Biochemist: A phenylalanine sits on a strand beside a cluster of histidines in our target, a HIT domain-containing protein from Rhodococcus.

The target sequence is MTGEIELPGDFLHASDRVVAFHLPEQSIDGLVLRGHSMVSPIRHTPNFGTLTDVEAAEVGQTVTAVSRTLTRLGAEYVYVAAIGHSHRHLHVHVIPRWPGVDASVEWFGVRDEPGPHRVDRLGAESFAAEMKGLMPA

The starting minibinder is SEEEEFKALQEAAKGMTQEELEKALDDLYDDYMRRKRAGEVKNSKEKRRFARKWYLIFMQMLKNAGEY

Modelled complex:
């Protein structure tokens, strides 16, 4: 296993059209918010306006499935965002807000909030396996 | 080996511009879909190899954009 961009565990979802996966640990501190996931079409396309209808349906279903999985695992809220305009391939962040995060921490800040929910590679692999077990087949 | 192939792809991707990475995603997708239409994608292992190559290219794009 080499480099910080190695996939933690298995894909949460993988089809010919859409993938979902738990993000790997960040290089800056070797940690990642447990449950921070990505959903993306496989075909290179820049935004939601350029998805085919079939892709859009599967992206929506996959984001929903990841959000339900995170809620079942105890997230108090699940943020969904596609905001990376400088990255020209559409990707959707799915970000859990775990209990105990200070109310003043804004949604994107939960990713970086120090505490027990920022985990190393083994923690990310373990949590991805928990998520995978709850994802639809 | 398969792991050596993925390591080589990851290293090659580090040297690519965003435009080159976008083309690599397009090429990977086009090649995969062409093979699938021809009946050449025979099992789940081949599908997973494709997805892992996609993942490596995509994550390099994300890192270069400063999102990761």
């Amino acid at each position: 296993m080499t480099g910080e961009i190695e996939l933690p565990g298995d894909f949460l979802h993988a089809s010919d059209r859409v993938v979902a996966f738990h993000l790997p640990e960040q290089s800056i501190d070797g940690l990642v918010l447990r449950g921070h996931s990505m959903v993306s079409p496989i075909r290179h396309t820049p935004n939601f306006g350029t998805l085919t209808d079939v892709e859009a349906a599967e992206v929506g279903q996959t984001v929903t499935a990841v959000s339900r999985t995170l809620t079942r695992l105890g997230a108090e809220y699940v943020y969904v965002a596609a905001i990376g305009h400088s990255h020209r391939h559409l990707h959707v962040h799915v970000i859990p807000r775990w209990p105990g995060v200070d109310a003043s921490v804004e949604w994107f800040g939960v990713r970086d909030e120090p505490g027990p929910h920022r985990v190393d590679r083994l923690g990310a692999e373990s949590f991805a396996a928990e998520m995978k077990g709850l994802m639809p087949a | 080996s398969e792991e050596e192939e993925f390591k080589a792809l990851q290293e090659a991707a580090k040297g690519m511009t965003q435009e080159e990475l976008e083309k690599a995603l397009d090429d990977l997708y086009d090649d995969y879909m062409r093979r699938k239409r021809a009946g050449e994608v025979k099992n789940s292992k081949e599908k997973r190899r494709f997805a892992r190559k996609w993942y490596l290219i995509f994550m390099q794009m994300l890192k270069n954009a400063g999102e990761y």

Structural biologist: That is target Phe21, which faces the binder's third helix. All structures and outcomes here are computed, not measured. Each mutant is compared with the reference, the best design so far.

Biochemist: How does binder Glu67→Asn alter recognition?

Structural biologist: Predicted recognition is essentially unchanged. This loop residue gives up hydrogen bonds to target His91 and His93 and only grazes Ser86 and His87, so those bonds seem dispensable. Glu67 stays.

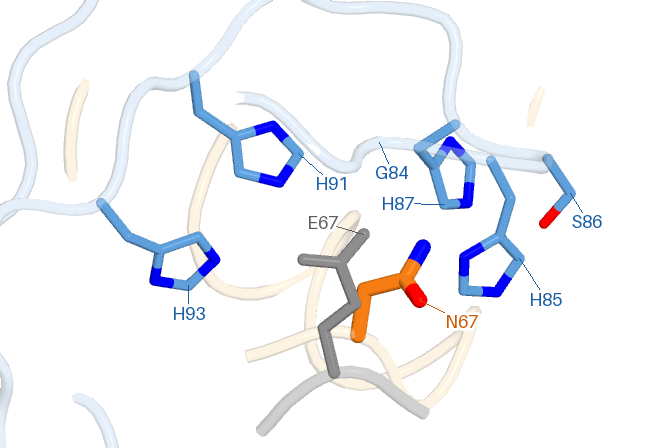
Glu67→Asn near target His87, His91 and His93, with the old side chain gray, the new orange and target residues blue. Throughout, dashed lines are the polar contacts of just the one model drawn; the text counts only contacts that most of the models share.

Biochemist: What does Tyr55→Arg + Phe58→Met + Met61→Gln do to complex formation?

Structural biologist: It is predicted to be disfavoured. Along helix 3, Arg55 loses tyrosine's hold on target Ile5 and Glu6. Phe58 lay among target Phe21, Met38, His87, His89 and His91; methionine keeps only His89. Gln61 still meets target His87. Losing the rings probably hurts, though neither edit is isolated.

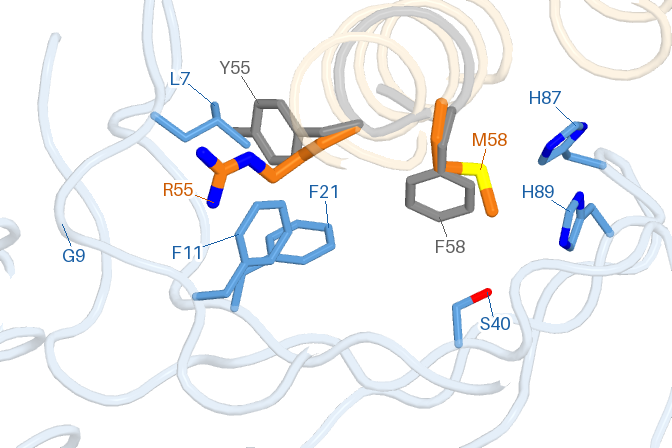
Tyr55→Arg and Phe58→Met with target Leu7, Phe11, Phe21 and His89.

Biochemist: How does Gln10→Glu + Tyr55→Leu + Leu62→Lys affect affinity?

Structural biologist: Predicted affinity decreases. Leu55 retains just target Leu7 and Phe21, Lys62 loses target His91, and Glu10 in helix 1 trades target Ile5 for Gly3 and Glu4. Leucine may be too small to replace tyrosine, but the other edits could contribute.

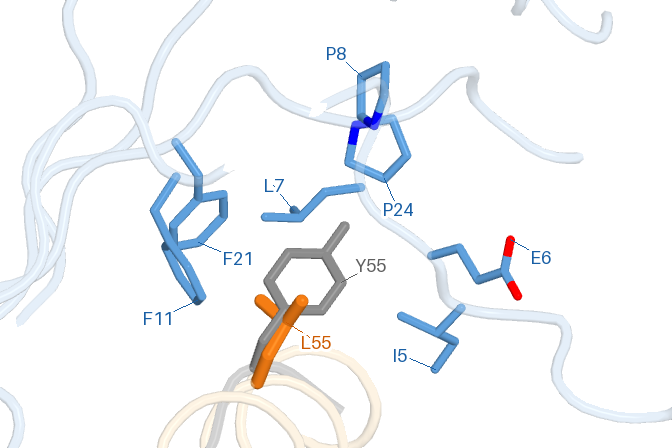
Tyr55→Leu with target Ile5, Leu7, Phe11 and Phe21.

Biochemist: Where does Phe58→Tyr stand?

Structural biologist: Level with the reference, as modelled. The ring remains against target Phe21 and His89, gaining a hydrogen bond to His91 while losing Met38 and His87. Either ring seems acceptable; Phe58 stays.

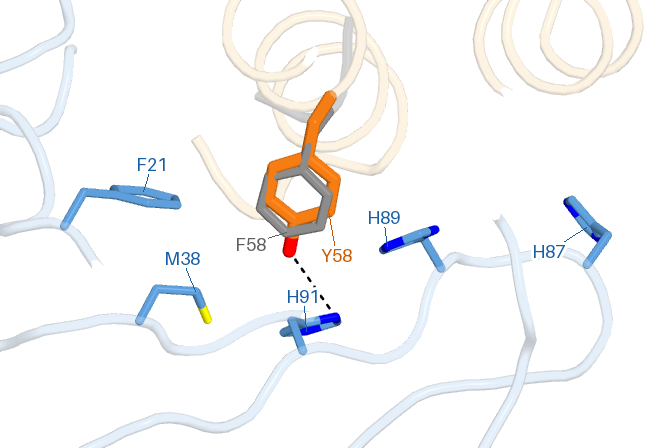
Phe58→Tyr among target Phe21, Met38, His87, His89 and His91.

Biochemist: Does Lys36→Tyr change recognition?

Structural biologist: Predicted recognition is about the same. This helix 2 position still touches target Asp16 without its salt bridge, suggesting the charge pair adds little. Lys36 stays.

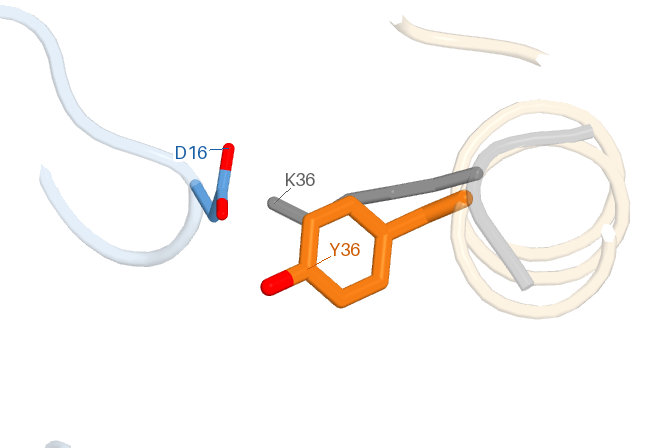
Lys36→Tyr beside target Asp16.

Biochemist: What is your prediction for Arg52→Gln + Phe58→Tyr + Leu62→Gln?

Structural biologist: Complex formation should be about unaffected. Gln52 exchanges a salt bridge with target Glu6 for contact with Leu7 and Phe11. Tyr58 keeps most of phenylalanine's neighbours, and Gln62 hydrogen-bonds to target His87 but leaves His91. Gains may offset losses, and none of these edits is kept.

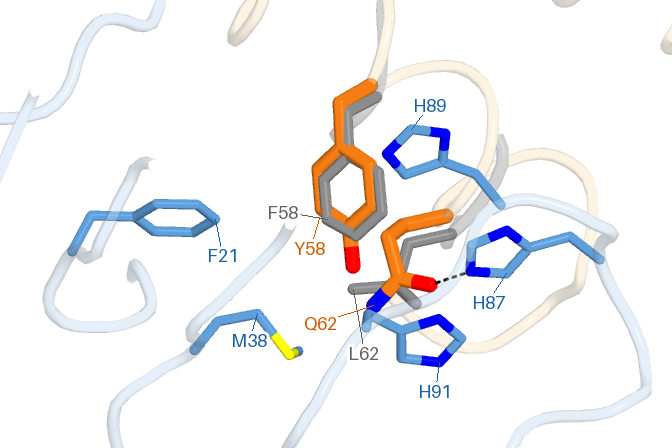
Phe58→Tyr and Leu62→Gln with target Phe21, His87 and His91.

Biochemist: What does Leu62→Pro do to affinity?

Structural biologist: Predicted affinity increases. Leucine's contacts with target His87 and His91 give way to a hydrogen bond between the backbones of Pro62 and target His87. Binder Gln18 also gains bonds to the backbone of target Ser86 and Arg88. Proline usually disturbs helices, so it may reseat the binder against this loop. This becomes the reference.

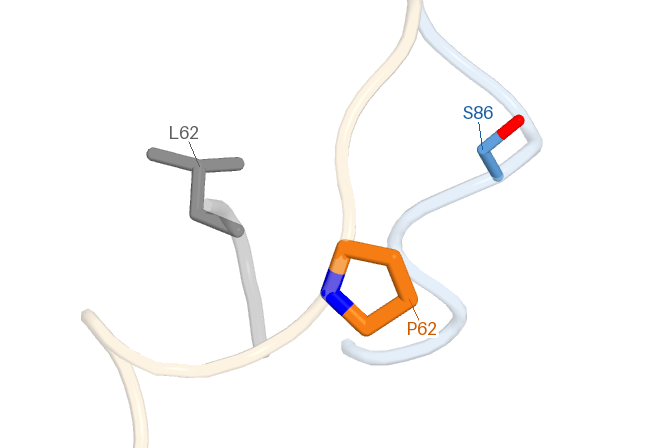
Leu62→Pro near target Ser86, with the old binder laid onto the new pose.

Biochemist: Where does Gln18→Glu + Glu22→Gln + Tyr68→Asp fall?

Structural biologist: Behind the reference in the predictions. In helix 2, Glu18 loses those backbone bonds, plausibly because a carboxylate cannot donate them. Gln22 swaps a salt bridge with target Arg88 for a hydrogen bond to His44. Terminal Asp68 abandons target Leu23, Met38 and His93. Any of these losses could matter.

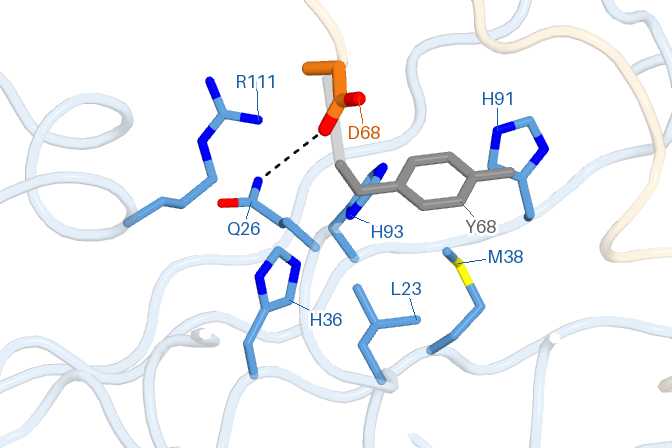
Tyr68→Asp with target Leu23, Met38, His93 and Arg111.

Biochemist: How is recognition with Lys7→Arg?

Structural biologist: Much the same, by prediction. Lysine in helix 1 only brushes target Glu4, and arginine finds no lasting partner, so little seems at stake. Lys7 stays.

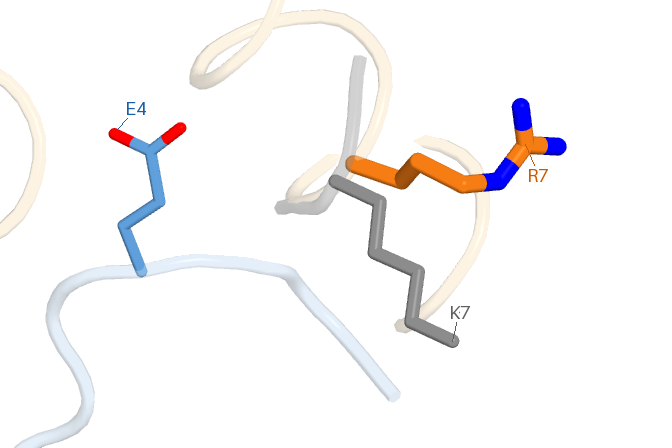
Lys7→Arg near target Glu4.

Biochemist: How does the complex fare with Lys14→Leu + Leu25→Met + Phe58→Leu?

Structural biologist: Its formation is predicted to be strongly disfavoured. Leu14 cannot make lysine's hydrogen bond to the backbone of target Gly3, and Leu58 loses target His91, while Met25 preserves contact with target His44 and His89. Binder Gln18 loses its backbone bonds, and binder Trp54 parts from target Phe21. The damage looks distributed.

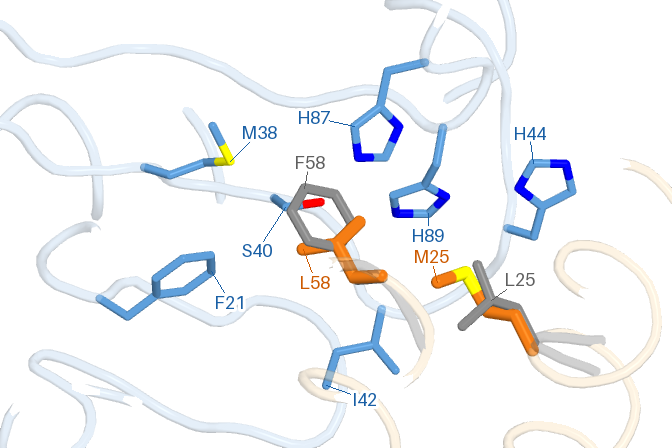
Phe58→Leu and Leu25→Met with target Phe21, His44, His87 and His89.

Biochemist: What is the effect of Tyr29→Asp on affinity?

Structural biologist: Affinity is expected to fall. From helix 2, tyrosine covers target Ile42 and Arg43; aspartate reaches only Arg43. Apparently a nearby opposite charge cannot replace the ring's cover of a hydrophobic side chain.

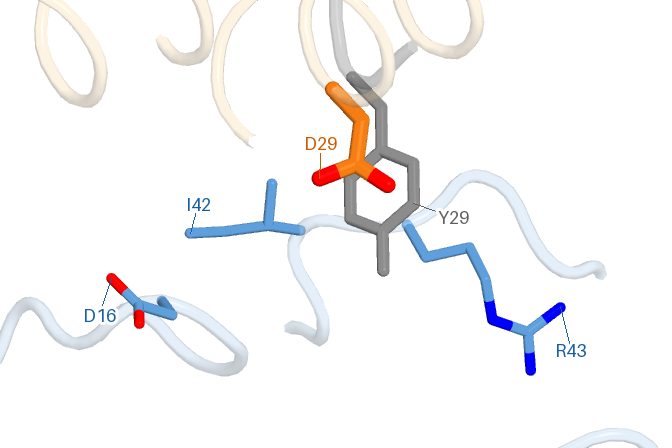
Tyr29→Asp beside target Ile42 and Arg43.

Biochemist: Where would you place Ala51→Arg + Arg52→Asn + Phe58→Leu?

Structural biologist: Behind the reference, as computed. Arg51 adds target Ala14 to its Phe11 contact, and Asn52 meets target Ile5 where arginine had only glancing contacts. Leu58 again loses target His91, along with a backbone bond to His87. I suspect that edit, but this mutant cannot separate them.

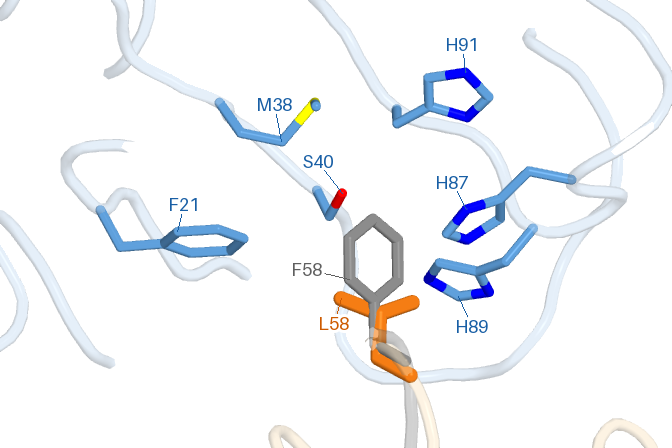
Phe58→Leu among target Phe21, His87, His89 and His91.

Biochemist: What happens to recognition with Ala51→His?

Structural biologist: Predicted recognition improves. Alanine touched only target Phe11. Histidine also reaches Ala14 and Ser15, hydrogen-bonding to the Ser15 backbone. A polar ring seems to suit this edge, filling space while satisfying a backbone group. His51 joins Pro62 in the reference.

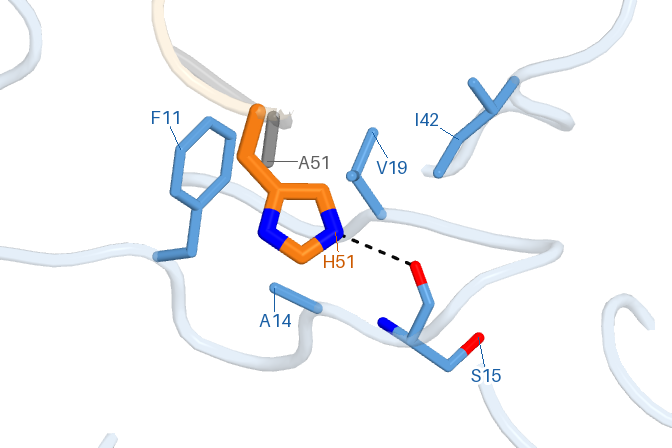
Ala51→His with target Phe11, Ala14 and Ser15.

Biochemist: And complex formation with Phe58→Leu alone?

Structural biologist: It is predicted to be disfavoured. Leucine keeps target Phe21, His87 and His89 but misses His91, and binder Pro62 loses its backbone bond. This isolates the edit and suggests that the histidine cluster prefers a broad, flat ring to a merely hydrophobic side chain.

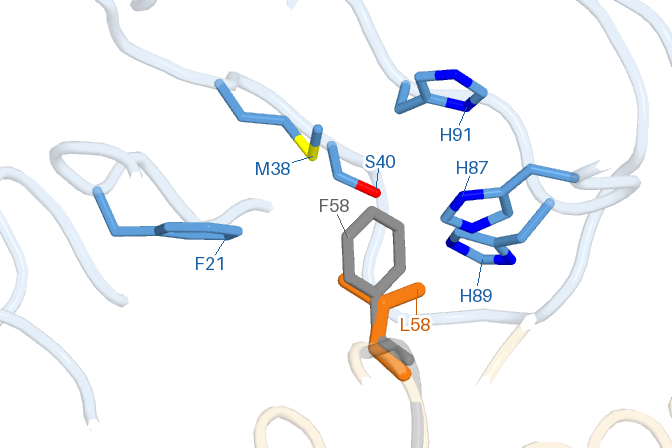
Phe58→Leu with target Phe21, His87, His89 and His91.

Biochemist: How does affinity respond to Asp26→Thr + Lys47→Ile + Pro62→Met?

Structural biologist: Predicted affinity rises. Met62 replaces proline's backbone bond with side-chain contact to target Met38 and His87, and binder Phe58 regains target Met38. Thr26, like aspartate, only skims target His44, while Ile47 loses target Ser15. Better hydrophobic filling is plausible, but no single edit earns the credit. All three are kept.

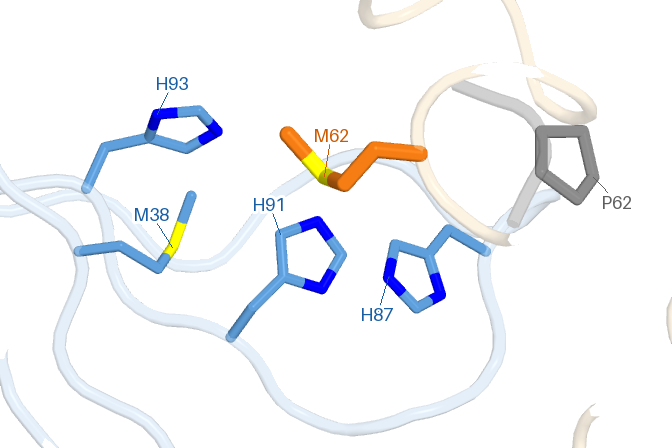
Pro62→Met near target Met38 and His87, with the old binder laid onto the new pose.

Biochemist: Where does Tyr55→Asp stand?

Structural biologist: Predictions put it behind the reference. Aspartate remains near target Leu7, Phe11 and Phe21 but loses Ile5 and Glu6, including a backbone hydrogen bond. Binder Trp54 also loses target Phe21 and Ser40. As with arginine and leucine, tyrosine's reach is missing, and a charge probably sits poorly on this greasy patch.

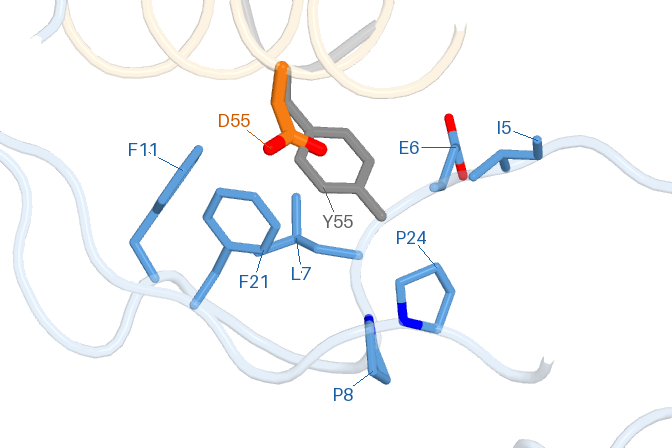
Tyr55→Asp with target Ile5, Glu6, Leu7, Phe11 and Phe21.

Biochemist: Which design is best overall?

Structural biologist: The one carrying Asp26→Thr + Lys47→Ile + Ala51→His + Pro62→Met, where methionine replaces the original leucine by way of proline. It is predicted to bind far better than the start, with a confidently modelled interface.

Its sequence is SEEEEFKALQEAAKGMTQEELEKALTDLYDDYMRRKRAGEVKNSKEIRRFHRKWYLIFMQMMKNAGEY

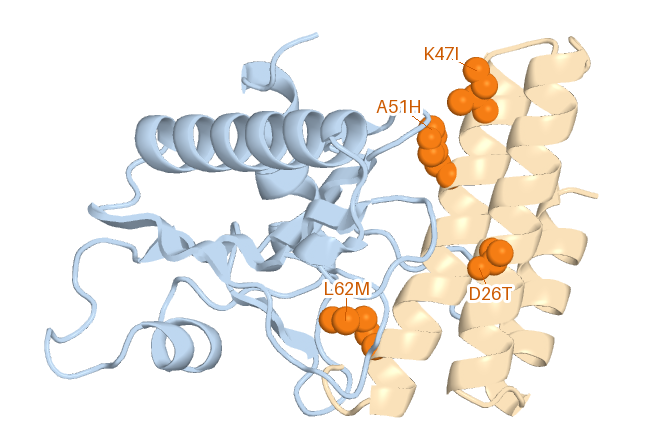
The final complex, with the target pale blue, the binder pale orange and side chains differing from the start as orange spheres.

Biochemist: So what does this target want from a binder?

Structural biologist: The predictions favour an aromatic face on helix 3 around target Phe21. Binder position 55 suits tyrosine, spanning target Ile5 to Phe11, and position 58 suits phenylalanine or tyrosine against the histidines. Binder Trp54 lies centrally on target Val19, Phe21 and Ile42, though it is never varied.

Around that core, they favour binder Tyr29 over target Ile42, binder His51 against target Ser15, and binder Met62 beside target Met38, the last supported only in combination. Binder Gln18 and Tyr68 may be worth preserving, while positions 7, 36 and 67 tolerate the edits tried. Avoid trading the rings at 29, 55 and 58 for smaller or charged side chains.